User: The target is Brain chitinase and chia, from Eumetazoa.

Target sequence: MKSFLRSVILLVTTVLMSNVSARNWREGDGGLVRWDFDCNFNRHDIQFMPSLPEQCGGVCIANRRCTHFTHSGGTCALKRNTGSSFREDSLSGHTCGFVLNRSGQPLP

Starting antibody Fv, numbered sequentially along each chain: VH: EVQLVESGGGLVQPGGSLRLSCAASGFTFSDYSMNWVRQAPGKGLEWVSYIHFSLGNTYYADSVKGRFTISRDNAKNSLYLQMNSLRAEDTAVYYCARIPFNYDDDGSEEDKSYWGQGTLVTVSS VL: DIVMTQSPLSLPVTPGEPASISCRSSQSLLLNKGVTLLDWYLQKPGQSPQLLIYLGSNRASGVPDRFSGSGSGTDFTLKISRVEAEDVGVYYCMQFYRLITFGQGTRLEIK

Computed backbone of the complex, before any changes:
Amino acid sequence: MKSFLRSVILLVTTVLMSNVSARNWREGDGGLVRWDFDCNFNRHDIQFMPSLPEQCGGVCIANRRCTHFTHSGGTCALKRNTGSSFREDSLSGHTCGFVLNRSGQPLP
Amino acid sequence: EVQLVESGGGLVQPGGSLRLSCAASGFTFSDYSMNWVRQAPGKGLEWVSYIHFSLGNTYYADSVKGRFTISRDNAKNSLYLQMNSLRAEDTAVYYCARIPFNYDDDGSEEDKSYWGQGTLVTVSS
Amino acid sequence: DIVMTQSPLSLPVTPGEPASISCRSSQSLLLNKGVTLLDWYLQKPGQSPQLLIYLGSNRASGVPDRFSGSGSGTDFTLKISRVEAEDVGVYYCMQFYRLITFGQGTRLEIK
């Protein structure tokens, strides 16, 4: 019972700490994008382009291969991951987002 | 083979105007943002201007802002730089460039930058 | 704007010897938790610039393995393990974290 209970608590704690939908995503680009402040998607970069933070979603939309993005400084990092899901983390000075109906899709 | 070929350089007096062209081939021009970069004789590289491939966004170095206008015609696979109110310090070789590179591992994109051969603009009396 | 400072500006090297070129940015070029928005270019005499190193440390296609890039944050280094005659030219670092800025260039010459 002790071993089982600790295993159940660990699994529940791990699931609760996953933060699959903890962020209150903001709507952007006519409803096609979800984005937020203090936000980073790591890795899977395909292109880097100058933009304002609010323009990065549109830049991603314009590149059909882009599924999600991170913006920092004056640069939009366009990303592609069509495998399973991808997760953001918190990072000061960054904004990040994803294009609806492109994220989580299999690679072509 | 990717090629970028600049033209339209020449001798012009201060205060004059000149329009540079860059003919692109070997890639889908309308998918790529483009830049102008210049190099004064015996000096280093200086970024001049950028144009986005689809959003109409343009950016300029402070030294040319208000005097130079970047534009493109995707139907002609061409990039342009309109240079007005030219000054002696604008004397340089002007390069058309696709930079920075595309970071893509699917094998259809190259991890190199692409630069033209440049065209010389001389601004002197 | 981000200022890029290279040193040395002139680098005479004996063939077969190593070379090292420094580039320093006025602010961090780090995006995400590990992406360095800095490239290295070589301009050989009479030629257009060509990419050597992208994103701080990755060799571009066709670049010999005697070239390597390192550094992070604001301090970056390009190394050539054994200089060859074909390496003569001007080396530039380029940031693209905020627009584009080049370093002043380092002229590598055979002495």
């Amino acid at each position: 019972m002790k071993s089982f209970l600790r295993s159940v608590i660990l699994l529940v704690t791990t699931v609760l700490m996953s933060n699959v939908s903890a962020r209150n995503w903001r709507e952007g680009d006519g409803g096609l994008v979800r984005w937020d402040f203090d936000c980073n998607f790591n890795r899977h970069d395909i292109q880097f382009m100058p933009s304002l933070p609010e323009q990065c979603g549109g830049v991603c939309i314009a590149n059909r291969r882009c599924t999600h993005f991170t913006h920092s400084g004056g640069t939009c990092a366009l990303k592609r991951n069509t495998g399973s899901s991808f997760r953001e983390d918190s990072l000061s000075g960054h904004t990040c987002g994803f294009v609806l109906n492109r994220s989580g899709q299999p690679l072509p | 083979e990717v090629q970028l070929v600049e033209s339209g350089g020449g001798l012009v007096q201060p205060g004059g105007s000149l329009r540079l062209s860059c003919a692109a081939s070997g890639f889908t021009f309308s998918d790529y943002s483009m830049n102008w970069v210049r190099q004064a004789p015996g000096k280093g590289l200086e970024w001049v201007s950028y144009i986005h491939f689809s959003l109409g966004n343009t950016y300029y170095a402070d030294s040319v802002k208000g005097r130079f206008t970047i534009s493109r015609d995707n139907a002609k696979n061409s990039l342009y730089l309109q240079m007005n109110s030219l000054r002696a310090e604008d004397t340089a070789v002007y390069y058309c460039a696709r930079i920075p590179f595309n970071y893509d591992d699917d094998g259809s994109e190259e991890d190199k930058s692409y630069w033209g051969q440049g065209t010389l603009v001389t601004v002197s009396s | 704007d981000i200022v890029m400072t290279q040193s040395p500006l002139s680098l005479p090297v004996t063939p077969g010897e190593p070379a090292s070129i420094s580039c320093r940015s006025s602010q961090s070029l780090l995006l995400n938790k590990g992406v360095t928005l800095l490239d290295w270019y070589l301009q050989k005499p009479g030629q257009s610039p060509q990419l050597l190193i992208y994103l701080g440390s990755n060799r571009a296609s066709g670049v010999p393995d005697r070239f390597s890039g390192s550094g992070s944050g604001t301090d970056f280094t390009l190394k050539i393990s054994r200089v060859e005659a074909e390496d003569v030219g001007v080396y530039y670092c380029m940031q693209f974290y905020r627009l584009i800025t080049f370093g002043q260039g380092t002229r590598l010459e055979i002495k």

Expert: Every structure and binding outcome here is computed rather than measured.

User: What happens with heavy-chain L55Y and N57Y? Leu55 rests against target Val59, and Asn57 grazes target Gln55.

Expert: The pair is predicted to weaken binding, so the start remains the working design. Tyr55 meets target Gly58 and Ala62, hydrogen bonding to the Gly58 backbone, while Tyr57 covers target Gln55 and Val59. These added contacts do not explain the decline, though two large rings may crowd this helix.

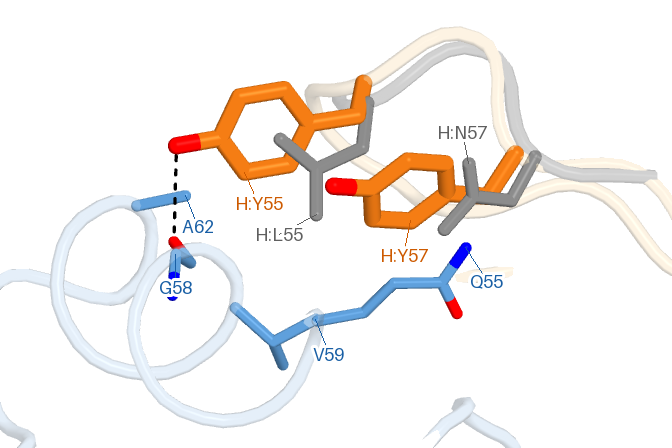
Heavy-chain L55Y and N57Y near target Gln55, Gly58, Val59 and Ala62, with old side chains gray, new ones orange and target residues blue. The close-ups each come from a single predicted structure, whose polar contacts are dashed; a bond that most other predictions lack is treated as absent in the text.

User: And heavy-chain N57I with light-chain L31F? Asn57 grazes target Gln55, while Leu31 lies on target Ser72, Thr75 and Ala77.

Expert: The calculation favors this trial, and both replacements enter the working design. Ile57 settles against target Gln55, and Phe31 keeps leucine's contacts while reaching target Thr70 and His71. A broad ring plausibly covers these strands better, but either replacement could be responsible.

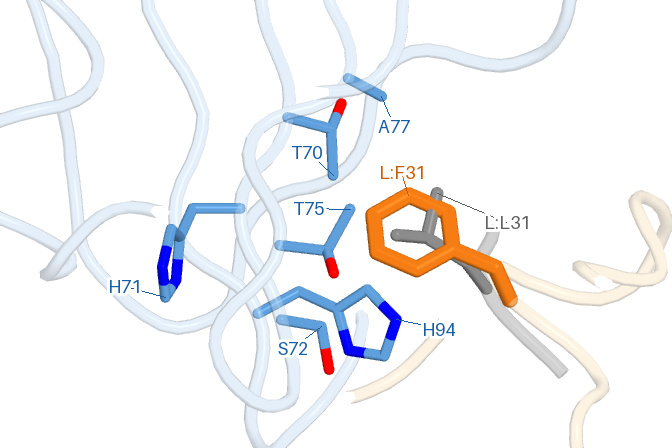
Light-chain L31F near target Thr70, His71, Ser72, Thr75 and Ala77.

User: What about heavy-chain D105E? Asp105 has no lasting contact with the target.

Expert: It is predicted to be neutral and is not kept. The longer Glu105 reaches target His44 and bonds to its backbone, but approaches the negative target Asp45. That repulsion, plus lost hydrogen bonds from heavy-chain Asn102 and Tyr103, may cancel the gain.

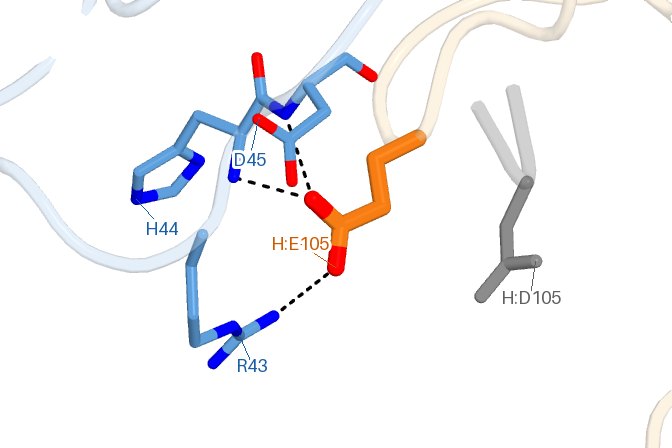
Heavy-chain D105E near target Arg43, His44 and Asp45, with the old binder overlaid on the new pose.

User: How does light-chain N32S fare? Asn32 hydrogen bonds to target Asn40 and Phe41 and, through its own backbone, to target His94.

Expert: This variant is predicted to bind more tightly and becomes the working design. Ser32 only brushes target Asn40 and Asn42, the His94 bond passes to light-chain Phe31, and light-chain Lys33 loses its salt bridge to target Asp89. The contacts offer no clear explanation; perhaps a smaller residue lets the loop settle better.

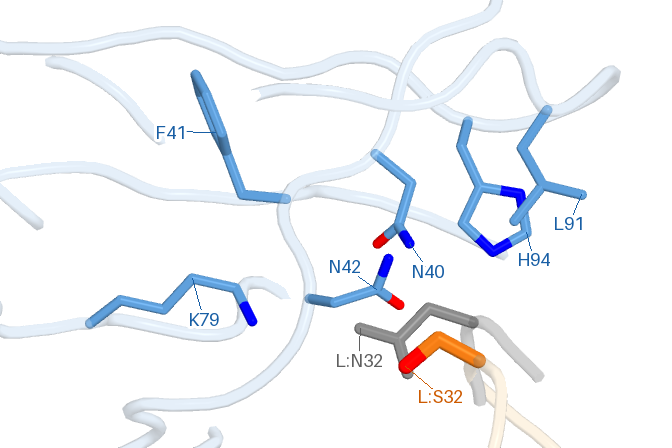
Light-chain N32S near target Asn40, Phe41, Asn42 and His94.

User: What of light-chain V35I and L55I? Both original residues press on target Phe48.

Expert: Predicted binding is essentially unchanged, and neither is adopted. Both isoleucines still meet Phe48, suggesting that similar aliphatic side chains serve this ring about equally well.

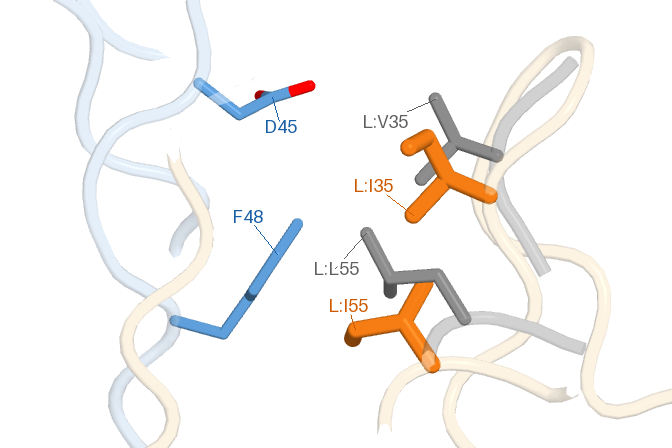
Light-chain V35I and L55I near target Asp45 and Phe48.

User: And light-chain V35Y with L99W? Val35 contacts target Phe48, and Leu99 just reaches target Pro50.

Expert: By the model, this version is less likely to bind, so it is dropped. Tyr35 keeps the Phe48 contact and hydrogen bonds to target Asp45, while Trp99 covers target Pro50 and Ser51. Light-chain Phe31 loses its bond to target His94, so the added bulk may displace that loop.

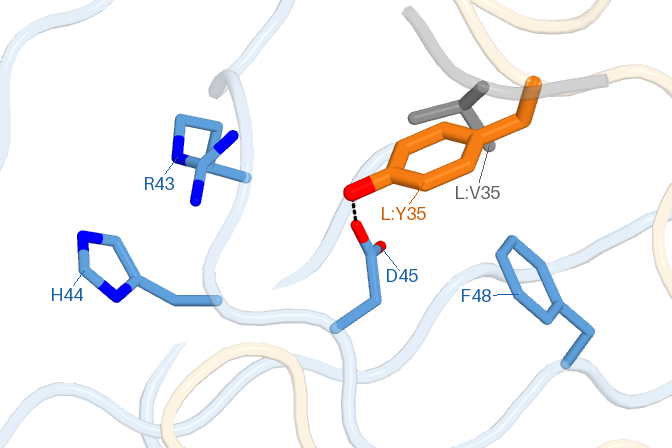
Light-chain V35Y near target Arg43, His44, Asp45 and Phe48.

User: What does heavy-chain D105E do now that light-chain Ser32 is present? Asp105 still lacks a steady partner.

Expert: Again the replacement is predicted to be neutral, and Asp105 stays. Glu105 merely skims target His44, so this position seems peripheral.

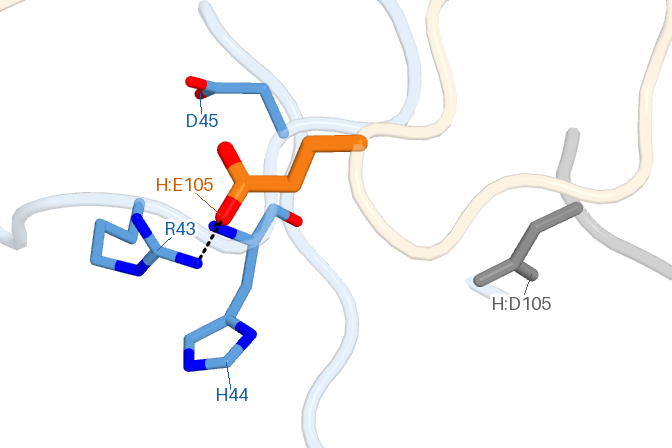
Heavy-chain D105E beside target Arg43, His44 and Asp45, with the old binder superimposed on the new pose.

User: How about heavy-chain F53Y and P100F? Phe53 lies against target Ala62 and Asn63, and Pro100 lightly touches target Phe48.

Expert: Together they are predicted to strengthen binding, and both join the working design. Tyr53 hydrogen bonds to the backbone of target Ala62 and Asn63, and Phe100 rests on target Pro50. Heavy-chain Tyr59 also gains hydrogen bonds, although heavy-chain Asp106 loses its salt bridge to target Arg65. A hydroxyl at the helix end and an aromatic ring against proline could both help, but their effects are not separated.

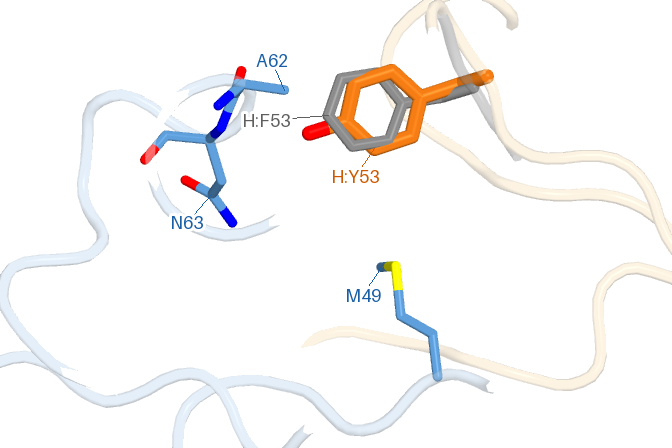
Heavy-chain F53Y near target Met49, Ala62 and Asn63.

User: What follows from heavy-chain Y50F and I57R? Tyr50 sits on target Pro50, and Ile57 on target Gln55.

Expert: The pair is disfavored by the calculation and set aside. Both contacts survive, and Phe50 adds target Met49. However, heavy-chain Tyr53 trades its bonds to target Ala62 and Asn63 for one to the target Val59 backbone, possibly a poorer arrangement.

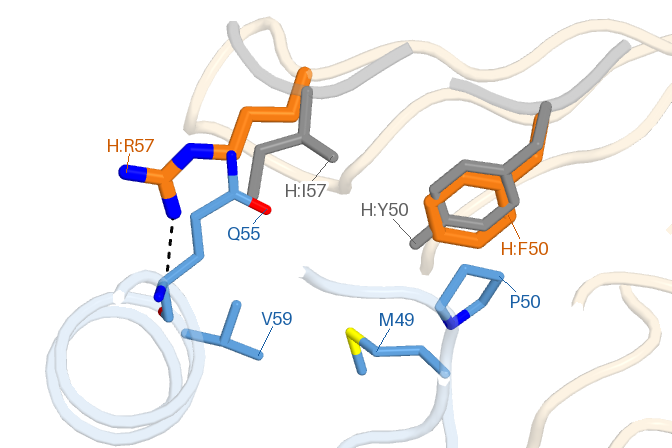
Heavy-chain Y50F and I57R near target Met49, Pro50, Gln55 and Val59.

User: And heavy-chain Y59F with light-chain L99I? Tyr59 covers target Pro50 and Ser51 and hydrogen bonds to target Leu52 and Gln55; Leu99 grazes Pro50.

Expert: The calculation has no real preference, so the working design stands. Phe59 loses the hydrogen bonds but lies across target Pro50, Ser51 and Leu52, while Ile99 has no stable contact. The ring may matter more than its hydroxyl, though a new salt bridge from heavy-chain Asp105 to target Arg65 could be compensating.

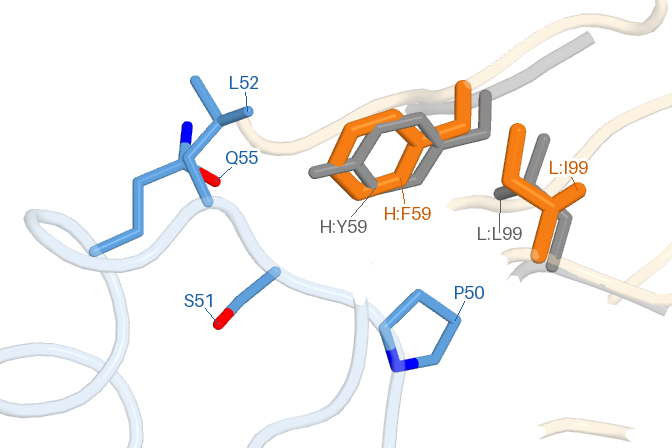
Heavy-chain Y59F and light-chain L99I near target Pro50, Ser51, Leu52 and Gln55.

User: What about heavy-chain H52L alone? His52 makes only glancing contact with target Met49, Val59 and Ala62.

Expert: It is predicted to be deleterious, so His52 stays. Leu52 fits more closely against target Met49 and Val59, but heavy-chain Tyr53 again shifts its bonding from target Ala62 and Asn63 to Val59. Closer local packing seems to come at the neighbor's expense.

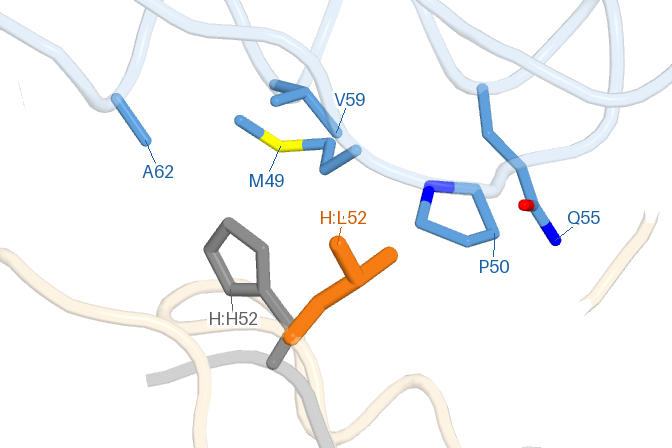
Heavy-chain H52L near target Met49, Pro50, Val59 and Ala62.

User: How do light-chain F31S and K33Q fare? Phe31 spans target Thr70, His71, Ser72, Thr75 and Ala77 and bonds to target His94; Lys33 brushes target Asn42.

Expert: This variant is predicted to bind far more weakly and is discarded. Ser31 has no steady contact, and light-chain Tyr97 loses its hold on target Ser72 and Gly74. Gln33 gains hydrogen bonds to target Asn40, Phe41, Arg43 and Lys79. Losing the ring's broad packing is the likeliest cause, although the trial does not isolate it.

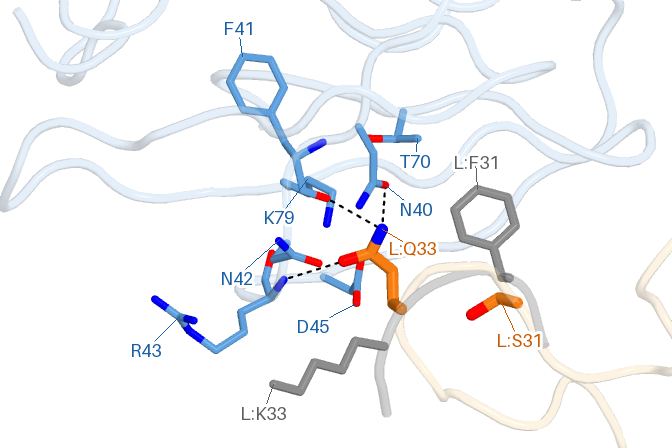
Light-chain F31S and K33Q near target Asn40, Phe41, Asn42, Arg43, Thr70 and Lys79.

User: And heavy-chain Y50L with L55T? Tyr50 contacts target Pro50, and Leu55 contacts target Val59 and Ala62.

Expert: Binding is predicted to weaken, and neither is kept. Leu50 still meets target Pro50, but Thr55 retains only target Val59, and heavy-chain Tyr53 loses its bonds at the helix end. The smaller side chains may support this largely nonpolar patch less well.

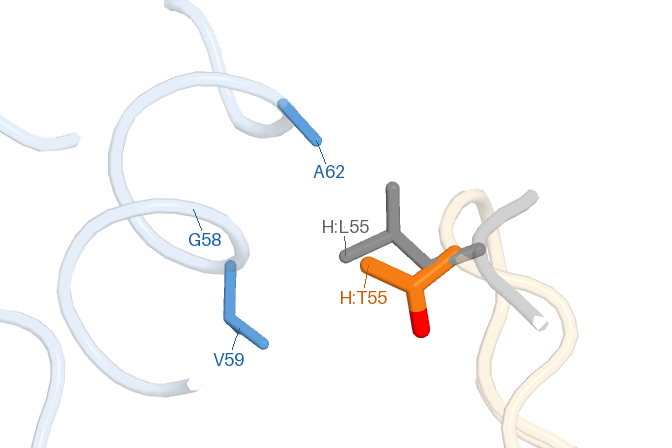
Heavy-chain L55T near target Gly58, Val59 and Ala62.

User: What does light-chain R98N do? Arg98 leans on target Gly73.

Expert: It is predicted to be neutral, so Arg98 remains. Asn98 touches the adjacent target Gly74 instead, suggesting that this turn does not need a positively charged partner.

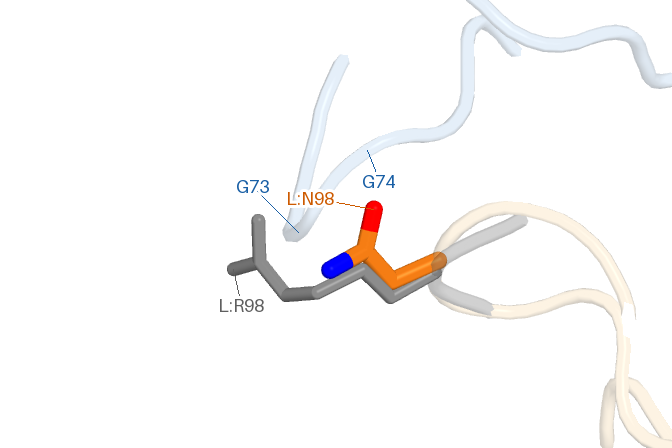
Light-chain R98N near target Gly73 and Gly74.

User: What of light-chain S32E and L55Y? Ser32 skims target Asn40 and Asn42, and Leu55 rests on target Phe48.

Expert: The model makes this design less likely to bind, and it is not adopted. Glu32 hydrogen bonds to target Asn40 and Arg43 and forms a salt bridge with target Lys79, but sits near target Asp45. Tyr55 keeps its contact, while heavy-chain Tyr103 loses its packing against target Gln47 and Phe48. Charge repulsion or crowding around Phe48 could outweigh the new bonds.

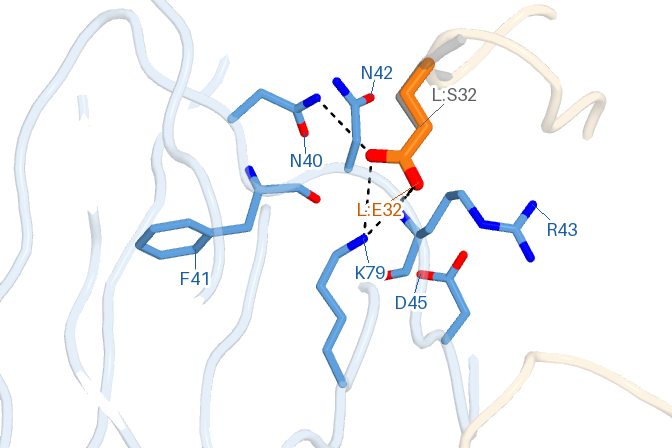
Light-chain S32E near target Asn40, Arg43, Asp45 and Lys79.

User: And heavy-chain I57G with Y59F? Ile57 presses on target Gln55, while Tyr59 engages target Pro50, Ser51, Leu52 and Gln55.

Expert: The calculation disfavors the pair, leaving the working design unchanged. Gly57 scarcely reaches target Gln55, Phe59 packs without hydrogen bonding, and heavy-chain Tyr53 loses its bonds to target Ala62 and Asn63. Since Y59F is tolerated in an earlier pairing, suspicion falls on glycine, which removes a side chain and may loosen the loop.

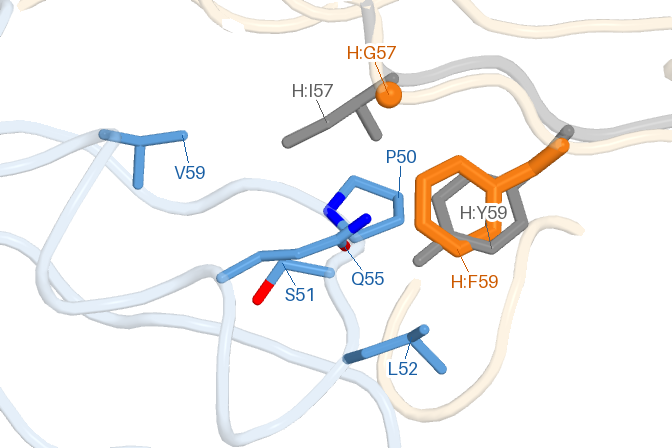
Heavy-chain I57G and Y59F near target Pro50, Ser51, Leu52 and Gln55.

User: Which design is best overall?

Expert: The working design, carrying heavy-chain F53Y, N57I and P100F with light-chain L31F and N32S, is predicted to bind far more tightly than the start, and its interface is modelled with confidence.

Its sequence: VH: EVQLVESGGGLVQPGGSLRLSCAASGFTFSDYSMNWVRQAPGKGLEWVSYIHYSLGITYYADSVKGRFTISRDNAKNSLYLQMNSLRAEDTAVYYCARIFFNYDDDGSEEDKSYWGQGTLVTVSS VL: DIVMTQSPLSLPVTPGEPASISCRSSQSLLFSKGVTLLDWYLQKPGQSPQLLIYLGSNRASGVPDRFSGSGSGTDFTLKISRVEAEDVGVYYCMQFYRLITFGQGTRLEIK

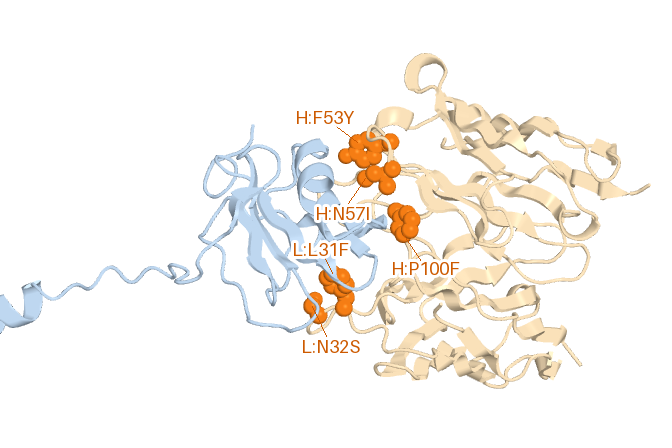
The whole final complex, with the target pale blue, the binder pale orange and side chains that differ from the start as orange spheres.

User: What does this target want from a binder?

Expert: The predictions favor aromatic and aliphatic cover over its strands. Light-chain Phe31 spreads across the patch around target Ser72 and Thr75, with light-chain Tyr97 hydrogen bonding alongside. Light-chain Val35, Leu37, Leu55 and Phe96 surround target Phe48, and rings at heavy-chain 50, 59 and 100 meet target Pro50.

Along the helix, they favor aliphatic residues at heavy-chain 55 and 57, with heavy-chain His52 retained and Tyr53 bonding to the backbone of target Ala62 and Asn63. Every variant that loses those bonds is disfavored. Heavy-chain Tyr103 adds backbone pairing with target Ile46, and heavy-chain Asp104 supplies a negative partner for target Arg65. A small serine is preferred at light-chain 32.

The models argue against leucine at heavy-chain 52. With less certainty, because the replacements come in pairs, they also argue against shrinking light-chain 31 or heavy-chain 57, placing an acid at light-chain 32, or adding tyrosines at heavy-chain 55 and 57 or light-chain 35 and 55. Extra contacts alone are a poor guide, since they often disturb those their neighbors already make.